Scientist: The target is a glutathione-specific gamma-glutamylcyclotransferase from Protostomia: MWIFGYGSLIWKVDFPFKRKLVGYVKGYVRRFWQGSEDHRGVPGKPGRVVTLVKSDSPEDVVWGVAYEIHPEDEIMVRTHLDYREKGGYRSLAVQFNPVDNMHTPFFLDIYIGSNDNPFFLGPAGNDEIAYQISFAVGPSGSNADYLFELAKAMKSIAPQAEDSHLYDLERKVKQILKHSHTAVNSASSNMSKQALAL

The starting design is a 77-residue minibinder: MKSLSRKKKFKKFLKEQGYKNYEFLFNFKFFGFEFFVFRDEKGEYYIVFVDDKFAILFRIRKSLYIRIKKKYKIKNQ

Co-folded model of the target and the binder:
């Protein structure tokens, strides 16, 4: 069994695997259209994490990492992934295209959110998504950290990937946090002086 | 202590699923998740995970049971 990582699995694998391959799947795009109320947000204030969305263009690709699972671990890995996704995602078999010349394309499972799942937030403008990502926080940390780790991991595994949606959001969130940090530092500095006087 | 509490959840879950006369074989941890392995009256092997929010019961072939036992029973005993 092979599992395709296109989100947090690129930089944060918490299950055993035999080996990994860098590559891509065709006919999909990566979008911050899946809600996170339990990792990168809280109920009523969800974060946004990635899912794969089927594209009208068959030449669109999503870069990621494929992990080969030992046969004796498959049930436990599948259970672990299903538990973490809490029914917001379903598995689907797709063709994976390794970047190296030593491997031919093969079918593997992806965990993909459907448009009708209860955690699907759907399309929105990148300014709106960036604002939501900038301020959502959950038990796994800030939604901004999720975005930054994904962008960093993508630059490492597939620097050739254009992925304008991902990198536009990274730029926008950095700008939002820079302006918010400047304002918070000024207010926080004043409040810190008051707290010390008390 | 956590294995004892989760073992009670395992037994309760099997009763609810209609398994009355089963043989518990062993349990093991997998990255913070606890799995239970049992055999039913017909000699079929099963692996179970159960938590407050999520449950899995999966029948496994004897060959897969042997591989899981070899890899995990020694490490958790």

How does it sit?

Colleague: Four binder strands lay mostly hydrophobic side chains across the target helix from Pro71 to Tyr83. Binder Phe30 and Phe31 reach the target loop from Asp14 to Pro16, while the binder's second helix makes polar contacts with target Glu72 and Asp73. All structures and binding effects here are computed estimates, not measurements.

Scientist: How does Asp51Met fare against the starting design?

Colleague: It is predicted to fare worse. On the third strand, aspartate touches and hydrogen-bonds to target Tyr83. Methionine keeps only the packing, and contacts elsewhere slip, perhaps because its long chain fits awkwardly.

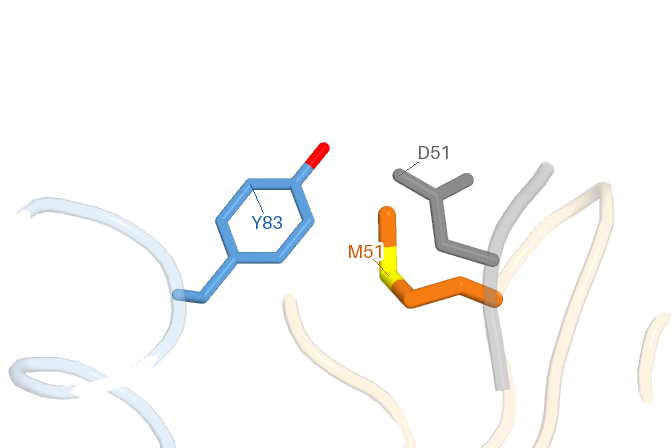
Asp51Met beside target Tyr83, with the old side chain gray, the new one orange and target residues blue. Each close-up shows one of several predicted models, with close polar atoms joined by dashes; the discussion ignores those that don't recur across predictions.

Scientist: Does Ile47Thr bring stronger binding?

Colleague: No, predicted binding weakens. This third-strand isoleucine rests against target Ile75 and Met76. Smaller, polar threonine only grazes Ile75, probably leaving that greasy patch poorly covered.

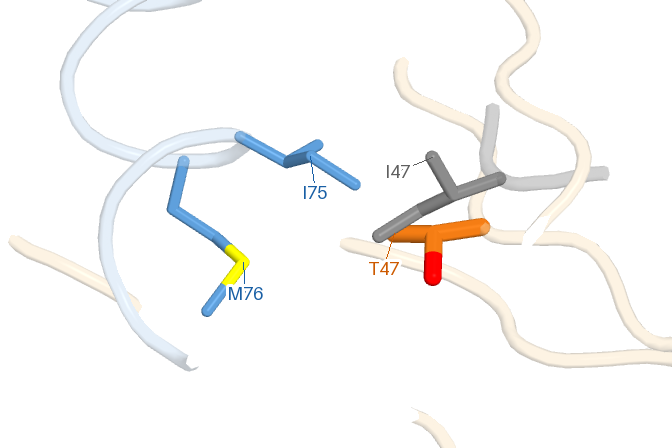
Ile47Thr with target Ile75 and Met76.

Scientist: What would you expect from Phe31Ala?

Colleague: Expect stronger binding, probably, so this mutant becomes the running best. The binder's loop phenylalanine touches target Asp14, Phe15 and Pro16, while alanine keeps just Phe15. Fewer contacts don't explain a gain, though the ring may be awkward to accommodate.

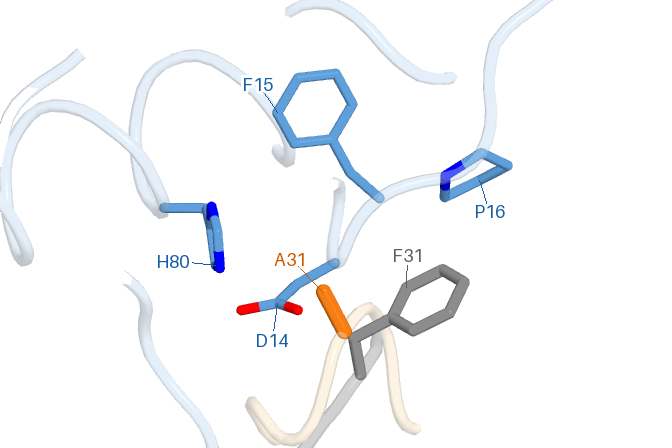
Phe31Ala with target Asp14, Phe15, Pro16 and His80.

Scientist: How does Phe35Gly compare with the running best?

Colleague: It fares far worse in the prediction. The second-strand ring lies on target Met76 and Thr79, and with glycine the binder has no reliable placement. Glycine likely leaves a hole and may loosen the strand.

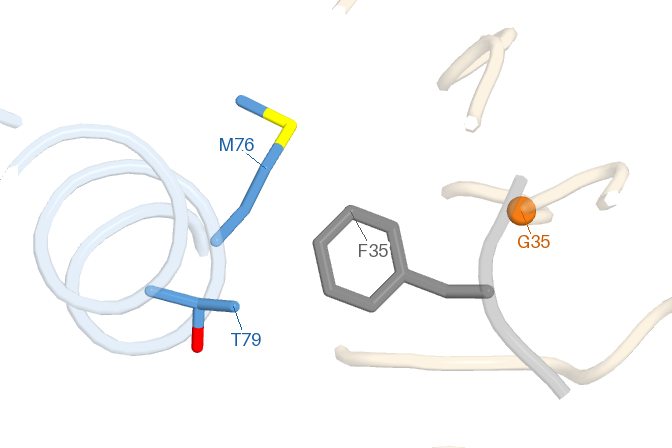
Phe35Gly with target Met76 and Thr79.

Scientist: Does Phe58His strengthen binding?

Colleague: Yes, the model favors it, and it joins Ala31 in the running best. Both rings contact target Ile75 from the fourth strand, so contacts leave the gain unexplained. A more polar ring may suit this spot.

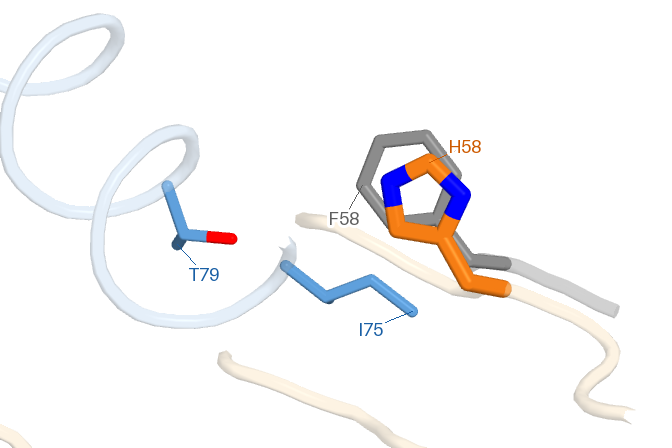
Phe58His with target Ile75 and Thr79.

Scientist: What should Phe49Ile do?

Colleague: Expect much weaker binding. Either third-strand side chain touches target Thr79 and Tyr83, but contacts along the fourth strand rearrange. A branched chain may not reproduce the flat ring's fit.

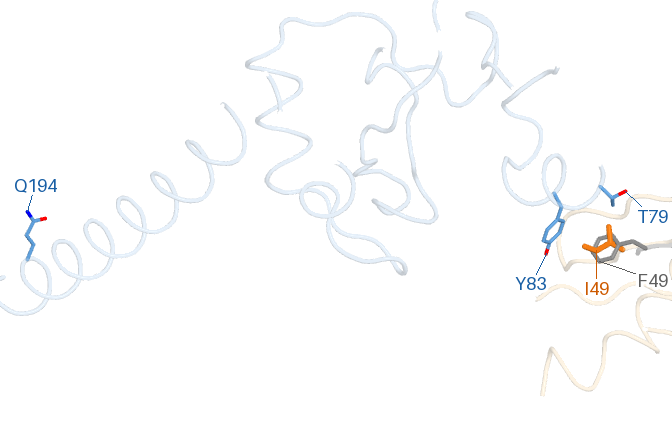
Phe49Ile with target Thr79, Tyr83 and Gln194.

Scientist: How does Ile60Phe fare?

Colleague: Worse, by the prediction. The loop isoleucine hardly reaches target Ile75, whereas phenylalanine settles against it. That added contact doesn't account for the decline, though the bulk may shift the neighboring strand.

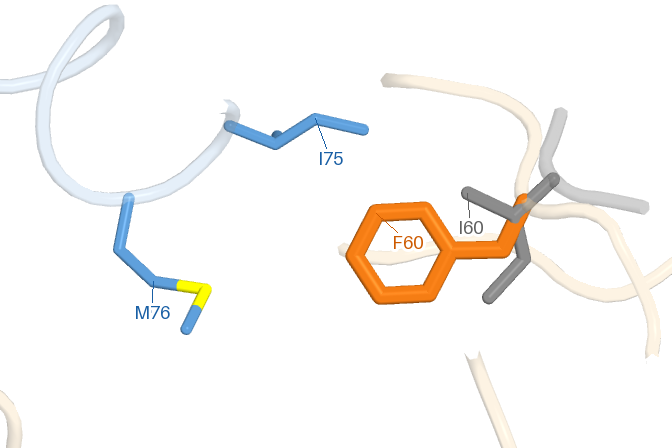
Ile60Phe with target Ile75 and Met76.

Scientist: Does Ala31Val + Gly32Ala + Phe33Met + Leu64Ile bind more strongly?

Colleague: Yes, stronger binding is predicted, and all four replacements enter the running best. Val31 adds target Asp14 to the Phe15 and His80 that alanine touches in this background. Position 32 makes no lasting contact either way. On the second strand, Met33 keeps the ring's contacts with target Thr79, His80 and Tyr83. In the second helix, Ile64 trades target Glu72 for Pro71, while binder Arg67 and Ile68 gain packing on Glu72. No single replacement can take the credit.

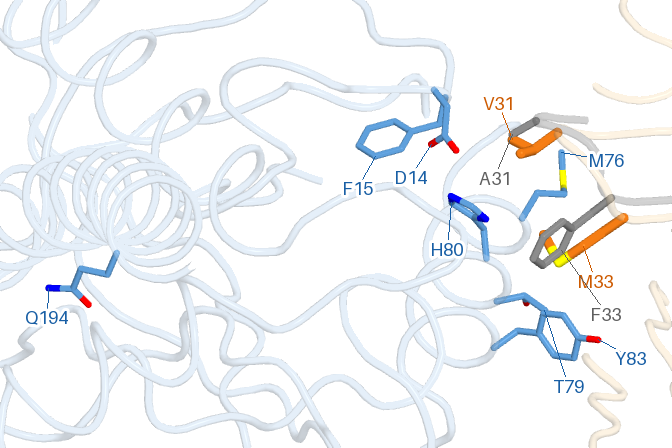
Phe33Met and Ala31Val with target Asp14, Phe15, Thr79, His80 and Tyr83.

Scientist: What would you expect from Phe49Ile in this background?

Colleague: Much weaker binding is again likely. Isoleucine still meets target Thr79 and Tyr83, but binder Met33, Phe54 and Ile64 each lose a contact. The same result in both backgrounds suggests the ring's shape matters.

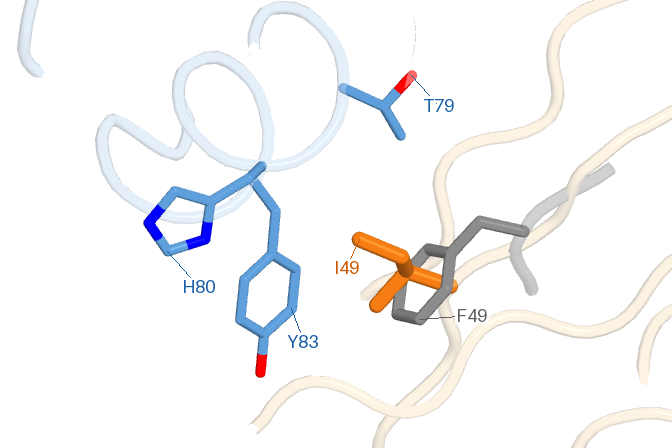
Phe49Ile with target Thr79, His80 and Tyr83.

Scientist: How does Asp51Val compare?

Colleague: About equally in the model, so aspartate stays. Valine touches target Tyr83 without the hydrogen bond. That bond therefore looks dispensable here, and methionine's trouble may lie in its length, although the backgrounds differ.

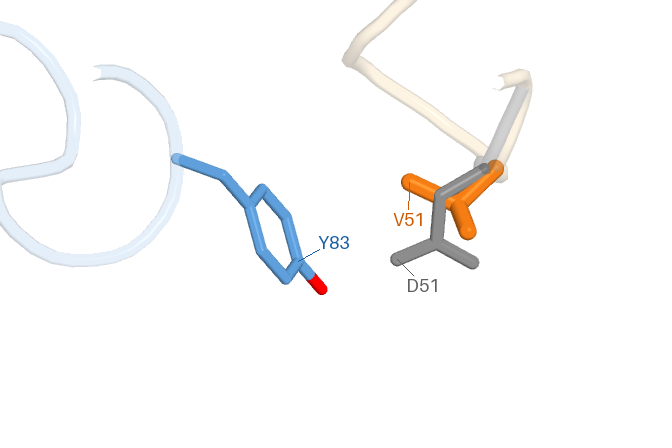
Asp51Val beside target Tyr83.

Scientist: Does Phe28Asp + Phe30Trp + Phe35Ile + Asp51Thr improve binding?

Colleague: No, predicted binding weakens greatly. On the first strand, Asp28 loses the ring's contact with target Met76, and Trp30 trades target Asp73 for His80. Ile35 keeps target Met76 but loses Thr79, and Thr51 lets go of Tyr83. Thinner hydrophobic cover around Met76 is a plausible cause, but the effects can't be separated.

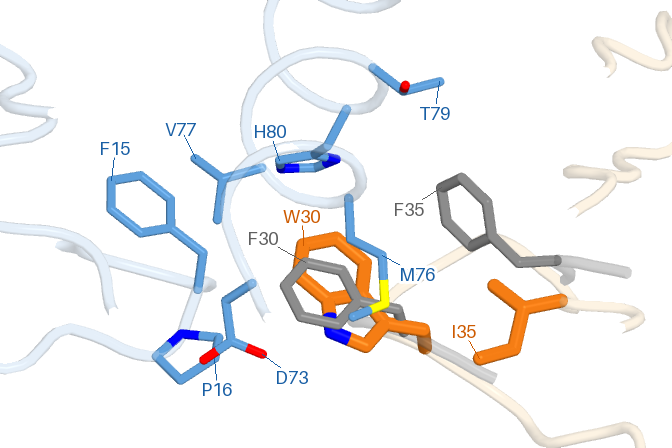
Phe30Trp and Phe35Ile with target Phe15, Pro16, Asp73, Met76, Thr79 and His80.

Scientist: What about applying Val31Ala?

Colleague: Expect roughly unchanged binding, so valine stays. Alanine retains target His80 but drops Asp14 and Phe15. Those loop contacts seem to add little, and the earlier joint gain probably doesn't rest on valine.

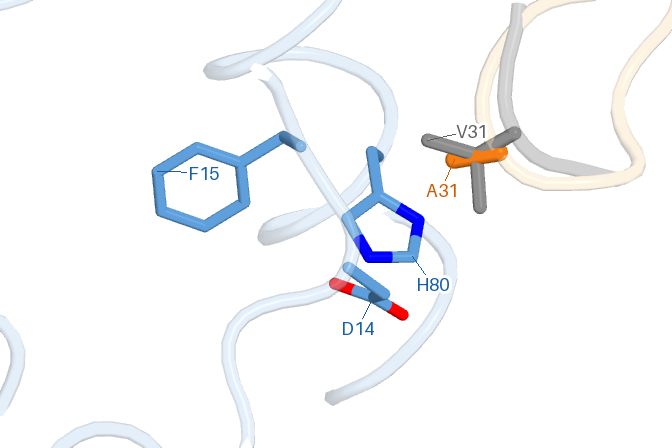
Val31Ala with target Asp14, Phe15 and His80.

Scientist: How does Phe35Leu + Ile47Lys + Ile60Val + Lys71Arg fare?

Colleague: Far worse, as modelled, with no trustworthy arrangement from which to read new contacts. The mutant shrinks the ring over target Met76 and Thr79, puts a charge against Ile75 and Met76, trims a marginal loop residue, and alters the salt-bridge partner of target Glu72 and Asp73. Burying Lys47 could be costly, but that is only an inference.

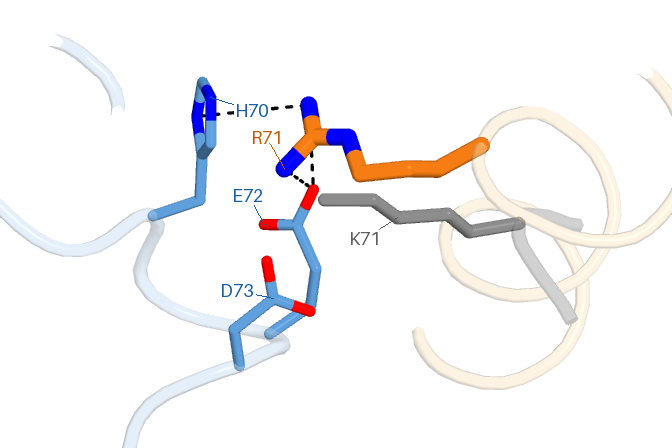
Lys71Arg with target His70, Glu72 and Asp73.

Scientist: Does Phe35Asp give stronger binding?

Colleague: No, computed binding falls sharply. Aspartate loses target Thr79 and only brushes Met76, while binder Phe49 shifts from target Tyr83 toward Ile75 and Met76. As with glycine, a large hydrophobic surface is missing, and a charge probably suits this patch poorly.

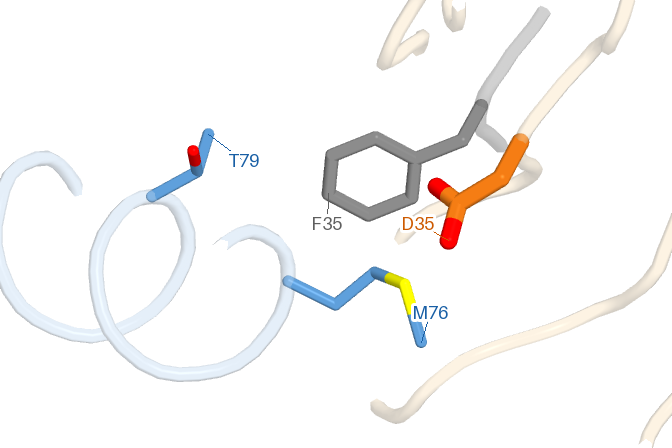
Phe35Asp with target Met76 and Thr79.

Scientist: What would Ile68Phe do?

Colleague: Expect far weaker binding. Both side chains reach target Glu72 and Met76 from the second helix, but with phenylalanine, binder Ile64 leaves target Pro71 and binder Lys71 stops packing against Glu72. The ring may wedge the helix out of position.

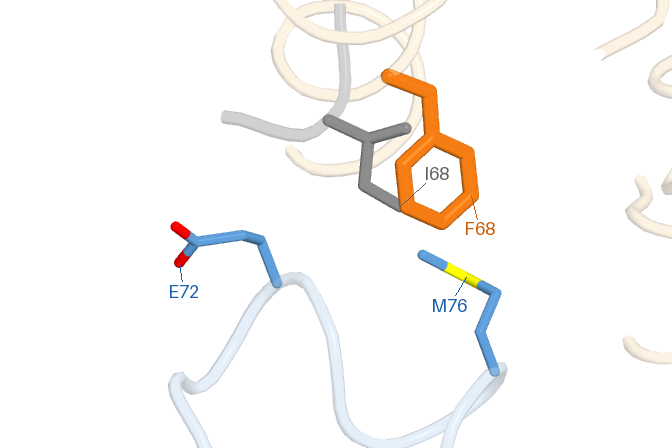
Ile68Phe with target Glu72 and Met76.

Scientist: How does Phe28Leu + Val31Met + Ile64Ala + Tyr72Trp compare?

Colleague: It is predicted to fare worse. Leu28 still touches target Met76, and Met31 adds Pro16. However, Ala64 loses target Pro71, and Trp72 gives up tyrosine's hydrogen bond to Asp73 and its contact with Met76. Binder Arg67 also loses its salt bridge to target Glu72. The helix's looser hold may be responsible, though no replacement is isolated.

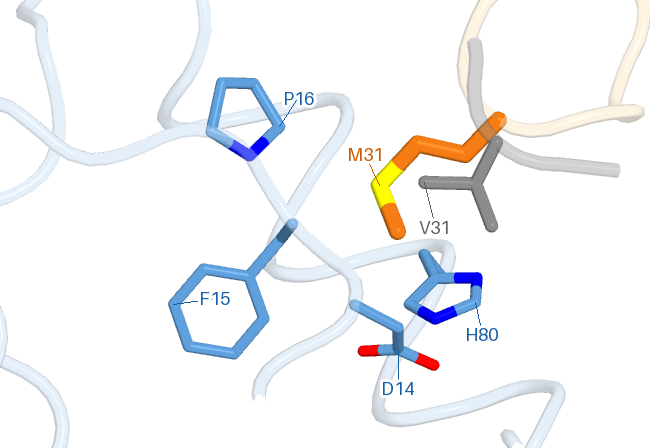
Val31Met with target Asp14, Phe15, Pro16 and His80.

Scientist: Does Phe28Met strengthen binding?

Colleague: No, predicted binding about matches the running best, which keeps phenylalanine. Both side chains lie against target Met76, suggesting that a flexible hydrophobic chain can stand in for this ring.

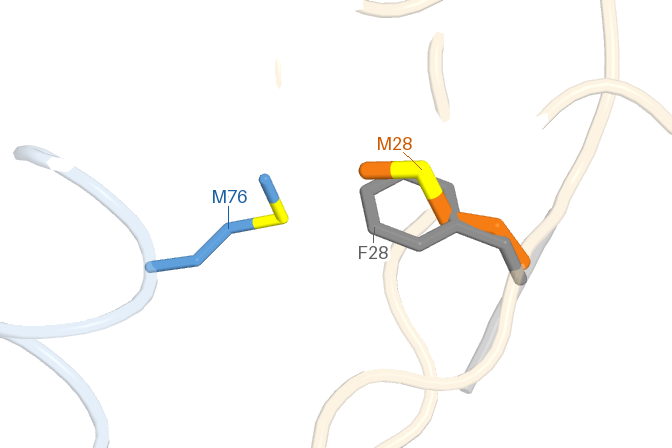
Phe28Met beside target Met76.

Scientist: Which design is best overall?

Colleague: The one carrying Phe31Val + Gly32Ala + Phe33Met + Phe58His + Leu64Ile relative to the start. It is predicted to bind far better, with a confidently modelled interface: MKSLSRKKKFKKFLKEQGYKNYEFLFNFKFVAMEFFVFRDEKGEYYIVFVDDKFAILHRIRKSIYIRIKKKYKIKNQ

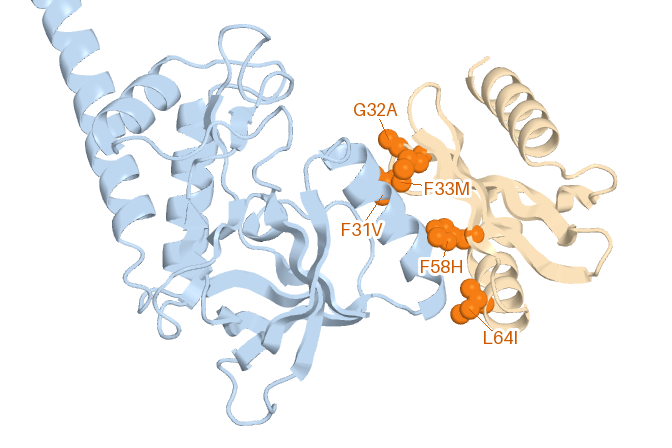
The final complex, with the target pale blue, the binder pale orange and side chains differing from the start as orange spheres.

Scientist: So what does this target want from a binder?

Colleague: The predictions favor well-fitted hydrophobic cover over target Ile75, Met76, Thr79 and Tyr83. On the binder, that means phenylalanine at 35 and 49, isoleucine at 47, and phenylalanine or methionine at 28. They prefer a small residue at 31 and histidine over phenylalanine at 58, and accept compact aspartate or valine at 51.

The favored design also keeps binder Phe30 spanning the target's loop and helix, with Arg67, Lys71 and Tyr72 facing acidic target Glu72 and Asp73, though none of these is varied alone. The predictions argue against small or polar side chains at binder positions 35 and 47, isoleucine at 49, methionine at 51, and phenylalanine at 60 or 68.